Biochemist: The target is the recombination protein RecR from Roseiflexus castenholzii. Its site combines an acidic stretch of helix and loop with nearby strand and helix residues, and the binder is a nanobody.

Target: MHQPHDLQILPTPVIRLIEELSRLPGVGPKTASRLTFFLLRAPDELPRALANALIGLKQQVQLCSRCYFITQNDLCAICANPARDQRIVCVVEEPLDVVAIERTGVYRGLYHVLHGRIAPLEGMNREDIYFDELLDRVRAEPIDEVIIATNPNLEGEATAFHLQRALAPLGARVTRLARGLPTGGDLEWADPGTLGSALEGRREM

Starting nanobody: QLQLVESGGGLVQAGGSMRLSCAASRNPNGMYPGWHRQAPGKQRELVAKIWKSDAIKADSVKGRFTISRDNTKNTVYLQMNSLKVEDTAVYYCAAPQPFGKIDYWGQGTQVTVSS

Predicted starting complex, target first:
Amino acid sequence: MHQPHDLQILPTPVIRLIEELSRLPGVGPKTASRLTFFLLRAPDELPRALANALIGLKQQVQLCSRCYFITQNDLCAICANPARDQRIVCVVEEPLDVVAIERTGVYRGLYHVLHGRIAPLEGMNREDIYFDELLDRVRAEPIDEVIIATNPNLEGEATAFHLQRALAPLGARVTRLARGLPTGGDLEWADPGTLGSALEGRREM
Amino acid sequence: QLQLVESGGGLVQAGGSMRLSCAASRNPNGMYPGWHRQAPGKQRELVAKIWKSDAIKADSVKGRFTISRDNTKNTVYLQMNSLKVEDTAVYYCAAPQPFGKIDYWGQGTQVTVSS
Repeated sequence: MHQPHDLQILPTPVIRLIEELSRLPGVGPKTASRLTFFLLRAPDELPRALANALIGLKQQVQLCSRCYFITQNDLCAICANPARDQRIVCVVEEPLDVVAIERTGVYRGLYHVLHGRIAPLEGMNREDIYFDELLDRVRAEPIDEVIIATNPNLEGEATAFHLQRALAPLGARVTRLARGLPTGGDLEWADPGTLGSALEGRREM
Repeated sequence: QLQLVESGGGLVQAGGSMRLSCAASRNPNGMYPGWHRQAPGKQRELVAKIWKSDAIKADSVKGRFTISRDNTKNTVYLQMNSLKVEDTAVYYCAAPQPFGKIDYWGQGTQVTVSS
């Protein structure tokens, strides 16, 4: 898109859309141009629907007052569902982690979304994420188990450690997602950390 | 707690240049570090901010202002060129978070552009 002489023959609205689309991850100038010209030729209803969806995303989506997942309402669809197990909370770093766990079809409890991780070298401390809100929730609700599902990396383990220490006096059982070998992978090619975690997490048959 | 301290403001003639600095007490990565300004009698407005590898600037300053950062010093810079009298304002360093849990602000530095 910063091929200025090529773009100077185009009307300003075309250039502007190419520029804005190019800001998205995975969208380069060629892709942005193809999308722009596709939309230009499309019936008016399609670009209008896209524009309204973008506006709606930023105007109508808010955080669930209970778990901080995304919602249009006071409570997200998960928190508002009485069929969910109200005594188990799975703690995740980001909203997409909720989607990933939901896709497994095996979890029936509630969530808590931190919107970050404890990463002091990156400037992210406990106060920068919804850490204390989780503690308040566990104090106020009859939570039997808190599953810590932060990512299995240095920052996610640090977050898990701080959560476990803060949650320990509150009486709920605190668990950590087990690490295992990916389906279809070969043992020979697994990294030592992954193999070690899988061995430590072995189960009786 | 993140503390933000601005420096580099002052008096400058129209057409001149000035660089503002914002020293953060710790690394503001994961936030939108940047600059806002408030002219007398007006509402505070975004000037420029950084998110990931992108700089986002107000239309009124495009081509004239550049935002950058030095992660080794936890410092964010606003280079202001071709200054206009209309750029006169208190300039605030800010580091808002995604979804708005905590917004960190500096105390501000005065920039006065004389004709």

How do they meet?

Structural biologist: All structures and binding effects here are computed, not measured. Numbering runs sequentially along each chain. The nanobody's CDR1 loop lies along target residues Leu121 to Asp128, while CDR3 reaches target Leu63, His115 and the stretch from Asp128 to Glu133. Each variant is compared with the reference, the best design so far.

Biochemist: What does p.Pro28Ile/p.Lys101Asp do?

Structural biologist: It is predicted to weaken binding greatly. In CDR1, Pro28 only grazes target Glu122. In CDR3, Lys101 forms a salt bridge with target Glu133, hydrogen-bonds to the Ile129 backbone and rests against Ile129 and Tyr130. The variant cannot be placed reliably, perhaps because aspartate brings negative charge to an acidic patch.

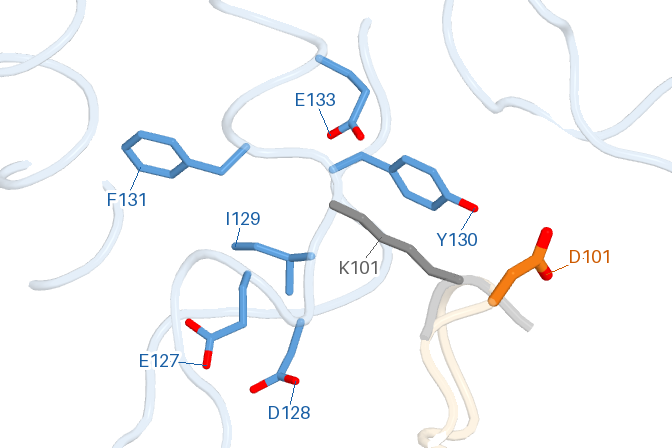
The p.Lys101Asp mutation is overlaid on the reference pose, with the old side chain gray, the new one orange and target residues, including Glu133, blue. These views use one predicted model apiece and draw its polar contacts as dashes; the discussion ignores those that don't recur across predictions.

Biochemist: And p.Ala55Thr/p.Lys101Asp?

Structural biologist: This is expected to reduce affinity sharply. Ala55 in CDR2 hardly meets target Arg23, so the repeated charge reversal is the likelier cause, though no dependable pose emerges.

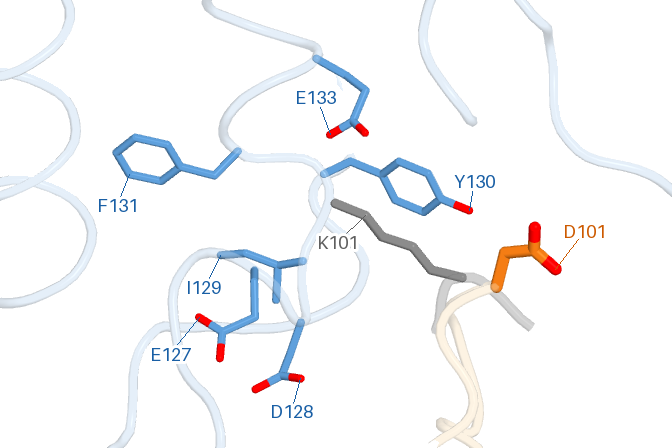
An overlay shows p.Lys101Asp near target Ile129 and Glu133.

Biochemist: What about p.Arg26Thr/p.Asp54Asn?

Structural biologist: Binding is predicted to weaken greatly, leaving the pose uncertain. Arg26 in CDR1 pairs with target Glu127 and Asp128 and hydrogen-bonds to the Gly123 backbone. Short, neutral threonine probably cannot replace that network. CDR2 also loses the charge of Asp54 near target Arg23.

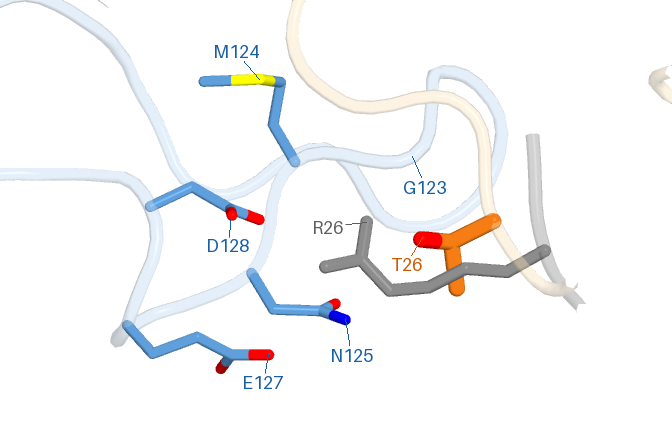
An overlay places p.Arg26Thr beside target Gly123, Glu127 and Asp128.

Biochemist: How does p.Asn27Ala/p.Lys101Phe fare?

Structural biologist: It is expected to reduce affinity severely, with no trustworthy placement. Asn27 in CDR1 hydrogen-bonds to the backbone of target Leu121. Alanine lacks the amide for that bond, and phenylalanine lacks the charge to pair with target Glu133.

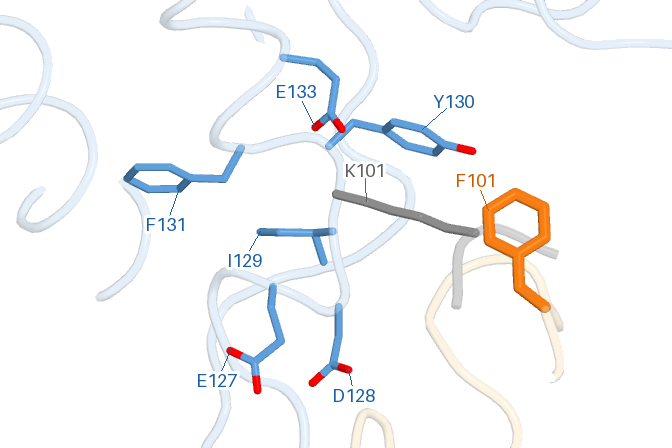
Target Tyr130 and Glu133 appear with the overlaid p.Lys101Phe.

Biochemist: What happens with p.Asn29Ile/p.Gln97Asn?

Structural biologist: The pair is predicted to weaken binding greatly. Asn29 in CDR1 shares a backbone hydrogen bond with target Glu122, and Gln97 in CDR3 hydrogen-bonds to target Asp128. Branched isoleucine might distort the loop and asparagine might fall short, but the new contacts are unresolved.

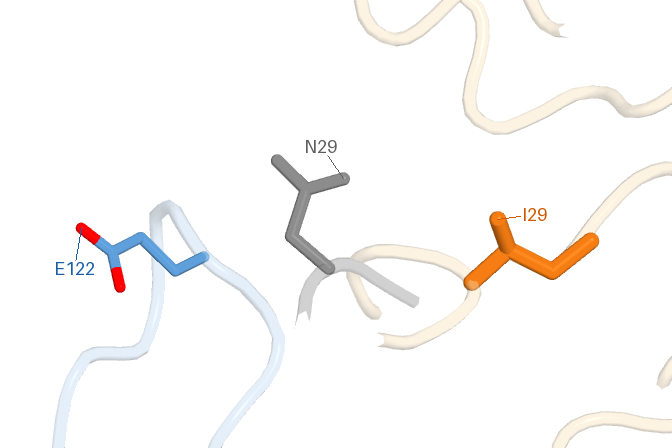
An overlay shows p.Asn29Ile beside target Glu122.

Biochemist: And p.Phe99Val/p.Lys101Asp?

Structural biologist: Much reduced affinity is expected, without a credible pose. Phe99 in CDR3 lies against target Leu63 and His115. The smaller valine may lose that packing, compounding the charge reversal.

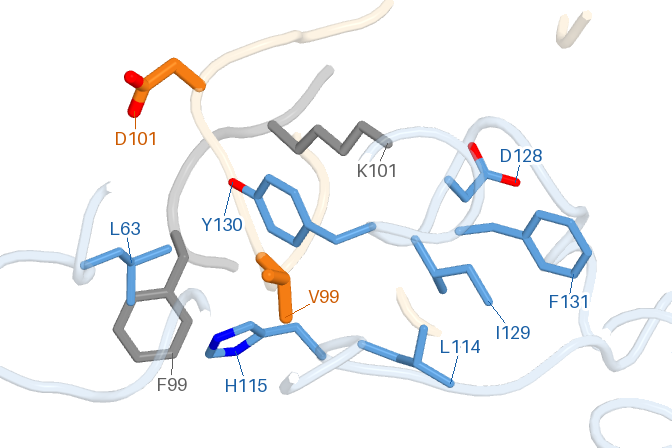
The overlaid p.Phe99Val/p.Lys101Asp appears with target Leu63, His115 and Tyr130.

Biochemist: What of p.Met31Tyr/p.Lys101Asp?

Structural biologist: Again, binding is predicted to weaken sharply and the placement is unclear. Met31 in CDR1 only brushes target Gly123 and Asp128. Suspicion falls on the recurring Asp101, although it never appears alone.

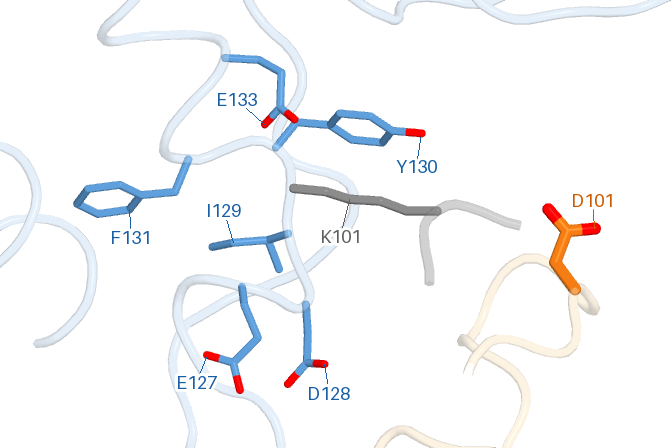
Target Asp128 and Glu133 accompany the overlaid p.Lys101Asp.

Biochemist: What does p.Gly30Ala/p.Asp54Glu do?

Structural biologist: It is predicted to strengthen binding and becomes the reference. In CDR1, Ala30 settles against target Met124, which glycine scarcely reached. In CDR2, the longer Glu54 gains packing and a salt bridge with target Arg23. Either gain could outweigh Asn29's lost packing against target Glu122.

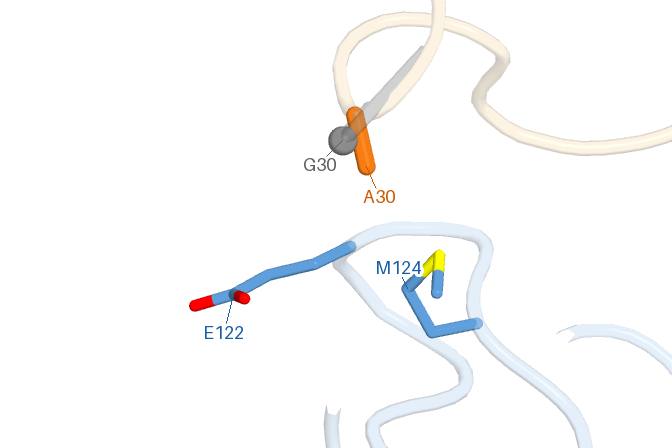
A close-up shows p.Gly30Ala with target Glu122 and Met124.

Biochemist: How about p.Phe99Val/p.Lys101Tyr?

Structural biologist: That is expected to reduce affinity greatly, and no reliable complex results. Valine offers target Leu63 and His115 less surface. Tyrosine might pack against target Tyr130, but cannot reproduce lysine's salt bridge.

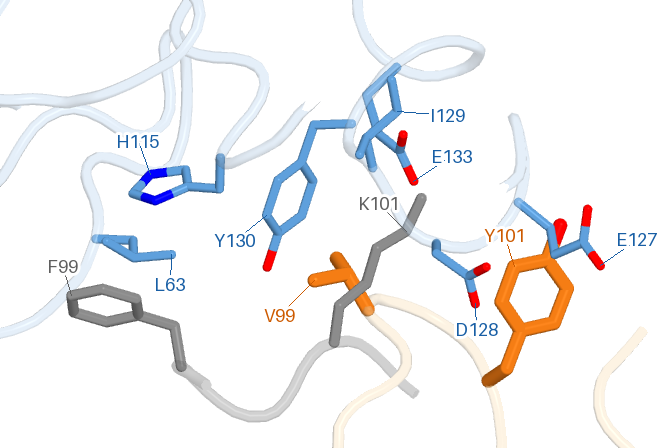
An overlay shows p.Phe99Val/p.Lys101Tyr with target Leu63, His115 and Glu133.

Biochemist: And p.Phe99Trp/p.Tyr104Lys?

Structural biologist: These CDR3 mutations are predicted to weaken binding severely. Tryptophan may be too bulky beside target Leu63 and His115, and lysine removes the tyrosine that hydrogen-bonds to target Asp128. The pose is doubtful, but added positive charge evidently guarantees nothing.

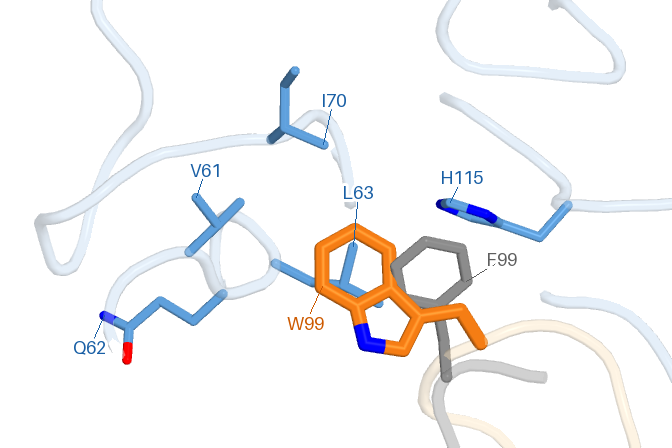
A close-up shows p.Phe99Trp near target Val61, Leu63 and His115.

Biochemist: What follows from p.Asn27Arg/p.Lys101Val?

Structural biologist: Affinity is expected to be greatly reduced, with no settled pose. Arginine may be too long to preserve Asn27's bond to target Leu121, while valine has neither the reach nor the charge for target Glu133.

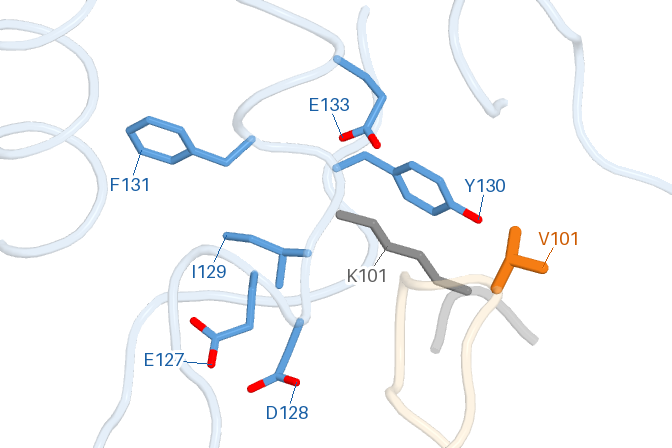
The overlaid p.Lys101Val appears beside target Ile129 and Glu133.

Biochemist: How does p.Met31Arg/p.Glu54Asp fare?

Structural biologist: It is expected to enhance affinity, so both mutations carry forward. Arg31 only skims target Met124 and Asp128, though its charge may suit the acidic surroundings. The restored Asp54 keeps the salt bridge to target Arg23 but loses the packing. Elsewhere, Phe99 gains contact with target Val61, and Lys101 packs against target Asp128 and Glu133, while Gln97 lets go of target Asp128. Neither mutation can be credited alone.

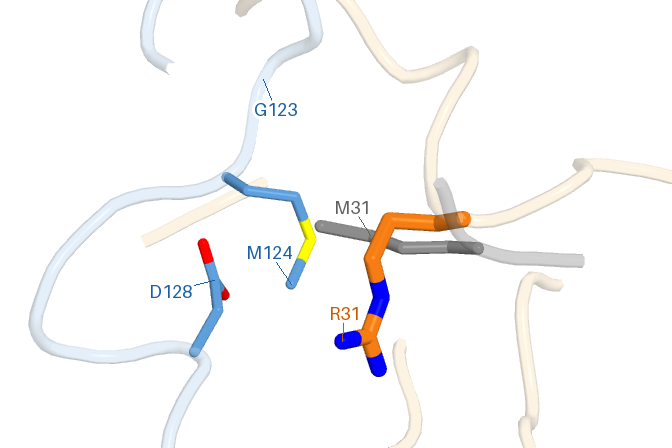
A close-up shows p.Met31Arg near target Gly123, Met124 and Asp128.

Biochemist: What about p.Ile56Leu/p.Ile102Val?

Structural biologist: It is predicted to weaken binding. Leu56 in CDR2 makes fuller contact with target Arg23 than isoleucine does. However, Val102 in CDR3 loses faint contacts with target Glu127 and Asp128, and neighbouring Lys101 stops packing against that aspartate. Those losses may outweigh the gain.

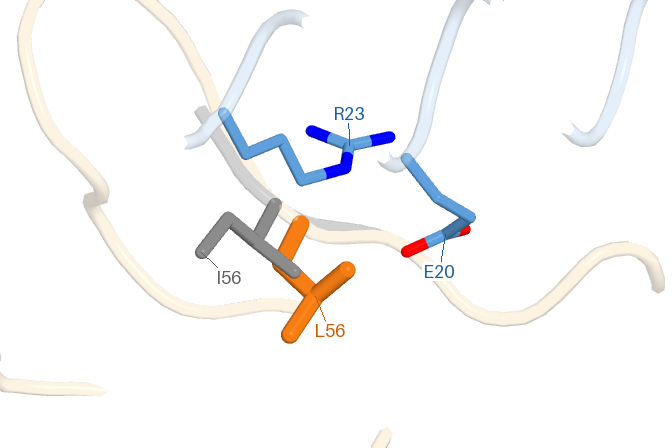
Target Glu20 and Arg23 appear beside p.Ile56Leu.

Biochemist: And p.Asn27His/p.Phe99Tyr?

Structural biologist: Sharply reduced affinity is expected, with no convincing placement. Histidine may not reproduce Asn27's bond to target Leu121. Tyrosine adds a hydroxyl that could be awkward to bury where Phe99 meets target Val61, Gln62 and Leu63.

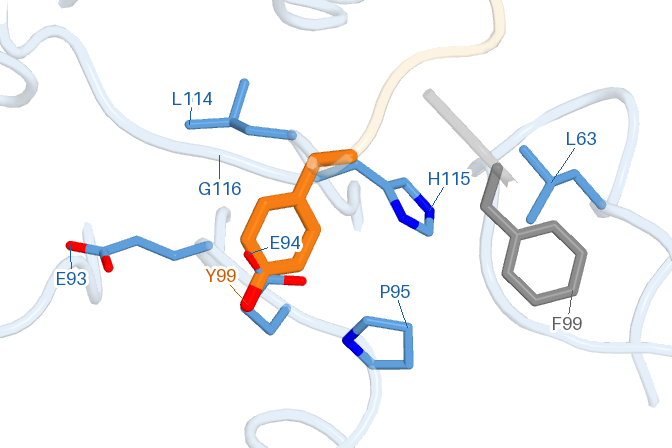
An overlay shows p.Phe99Tyr near target Leu63 and His115.

Biochemist: What does p.Lys101Trp/p.Tyr104Ile do?

Structural biologist: It is predicted to weaken binding greatly. The new arrangement is uncertain, but tryptophan cannot form the salt bridge to target Glu133, nor isoleucine's side chain the hydrogen bond to target Asp128.

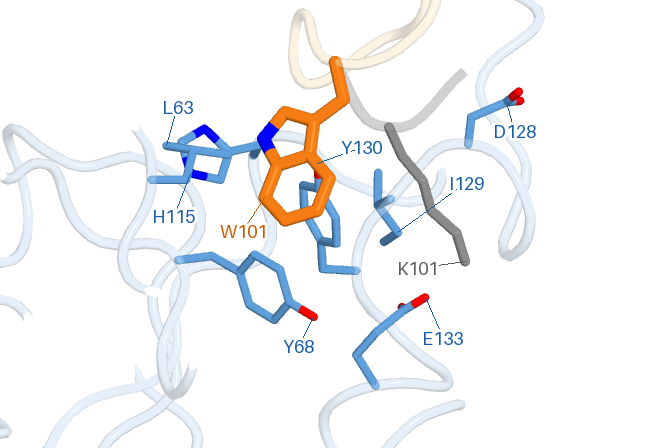
The overlaid p.Lys101Trp appears with target Asp128, Tyr130 and Glu133.

Biochemist: How about p.Asn27His/p.Lys101Asn?

Structural biologist: This is expected to reduce affinity severely, leaving no dependable pose. The residues facing target Leu121 and Glu133 both remain polar, suggesting that polarity cannot stand in for shape, length and charge.

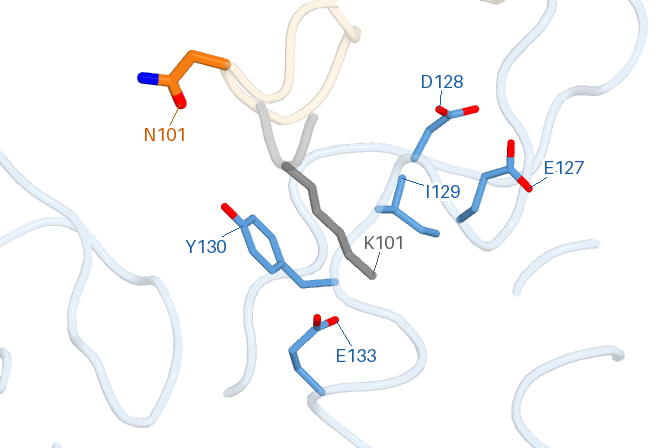
An overlay places p.Lys101Asn near target Ile129 and Glu133.

Biochemist: What happens with p.Ile56Glu/p.Gly100Arg?

Structural biologist: Binding is predicted to weaken greatly. Ile56 merely brushes target Arg23, as CDR3's Gly100 does target Tyr130, and the variant's placement is unreliable, so contacts explain little. Arginine might crowd the loop between Phe99 and Lys101.

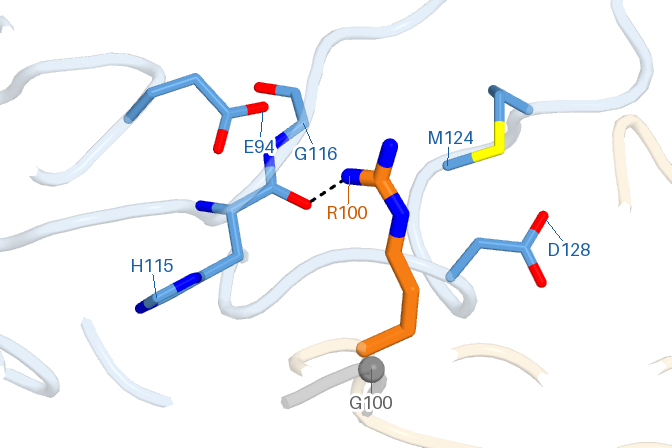
A close-up shows p.Gly100Arg with target Glu94, His115 and Asp128.

Biochemist: And p.Ala55Phe/p.Gly100Ala?

Structural biologist: It is predicted to strengthen binding and becomes the reference. Phe55 keeps alanine's backbone hydrogen bond to target Arg23, and Ala100, like glycine, only grazes target Tyr130. Asp54 trades its salt bridge with target Arg23 for packing, and Lys101 loses packing against target Ile129. These contacts do not explain the gain, though alanine might steady CDR3.

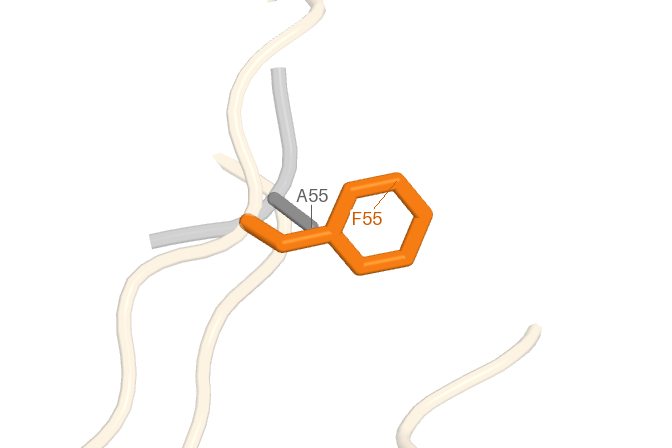
A close-up shows p.Ala55Phe, with no target residue near enough to draw.

Biochemist: Which design is best overall?

Structural biologist: The one carrying p.Gly30Ala/p.Met31Arg/p.Ala55Phe/p.Gly100Ala. Together these are predicted to strengthen binding greatly over the start, with moderate confidence in the modelled interface.

Final nanobody: QLQLVESGGGLVQAGGSMRLSCAASRNPNARYPGWHRQAPGKQRELVAKIWKSDFIKADSVKGRFTISRDNTKNTVYLQMNSLKVEDTAVYYCAAPQPFAKIDYWGQGTQVTVSS

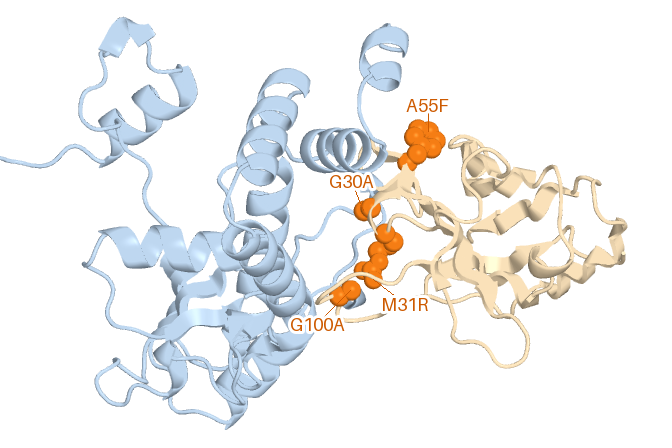
The final complex shows the target in pale blue and the binder in pale orange, with side chains that differ from the start as orange spheres.

Biochemist: What does this target want from a binder?

Structural biologist: The predictions favor long, positive side chains facing its acidic stretch: Lys101 for target Glu133, Arg26 for target Glu127 and Asp128, and Arg31, which forms a salt bridge with target Asp128 in the final model. They also favor keeping Asn27 and Tyr104 for hydrogen bonds to target Leu121 and Asp128, and Phe99's plain aromatic ring against target Val61 to Leu63. Small Ala30 fits against target Met124, and Phe55 and Ala100 are favored together.

Because the mutations come in pairs, each residue's role is an inference. Still, the predictions argue against acidic or neutral replacements for Lys101, resizing Phe99 or making it polar, giving up Arg26, Asn27 or Tyr104, and combining Glu56 with a bulky Arg100.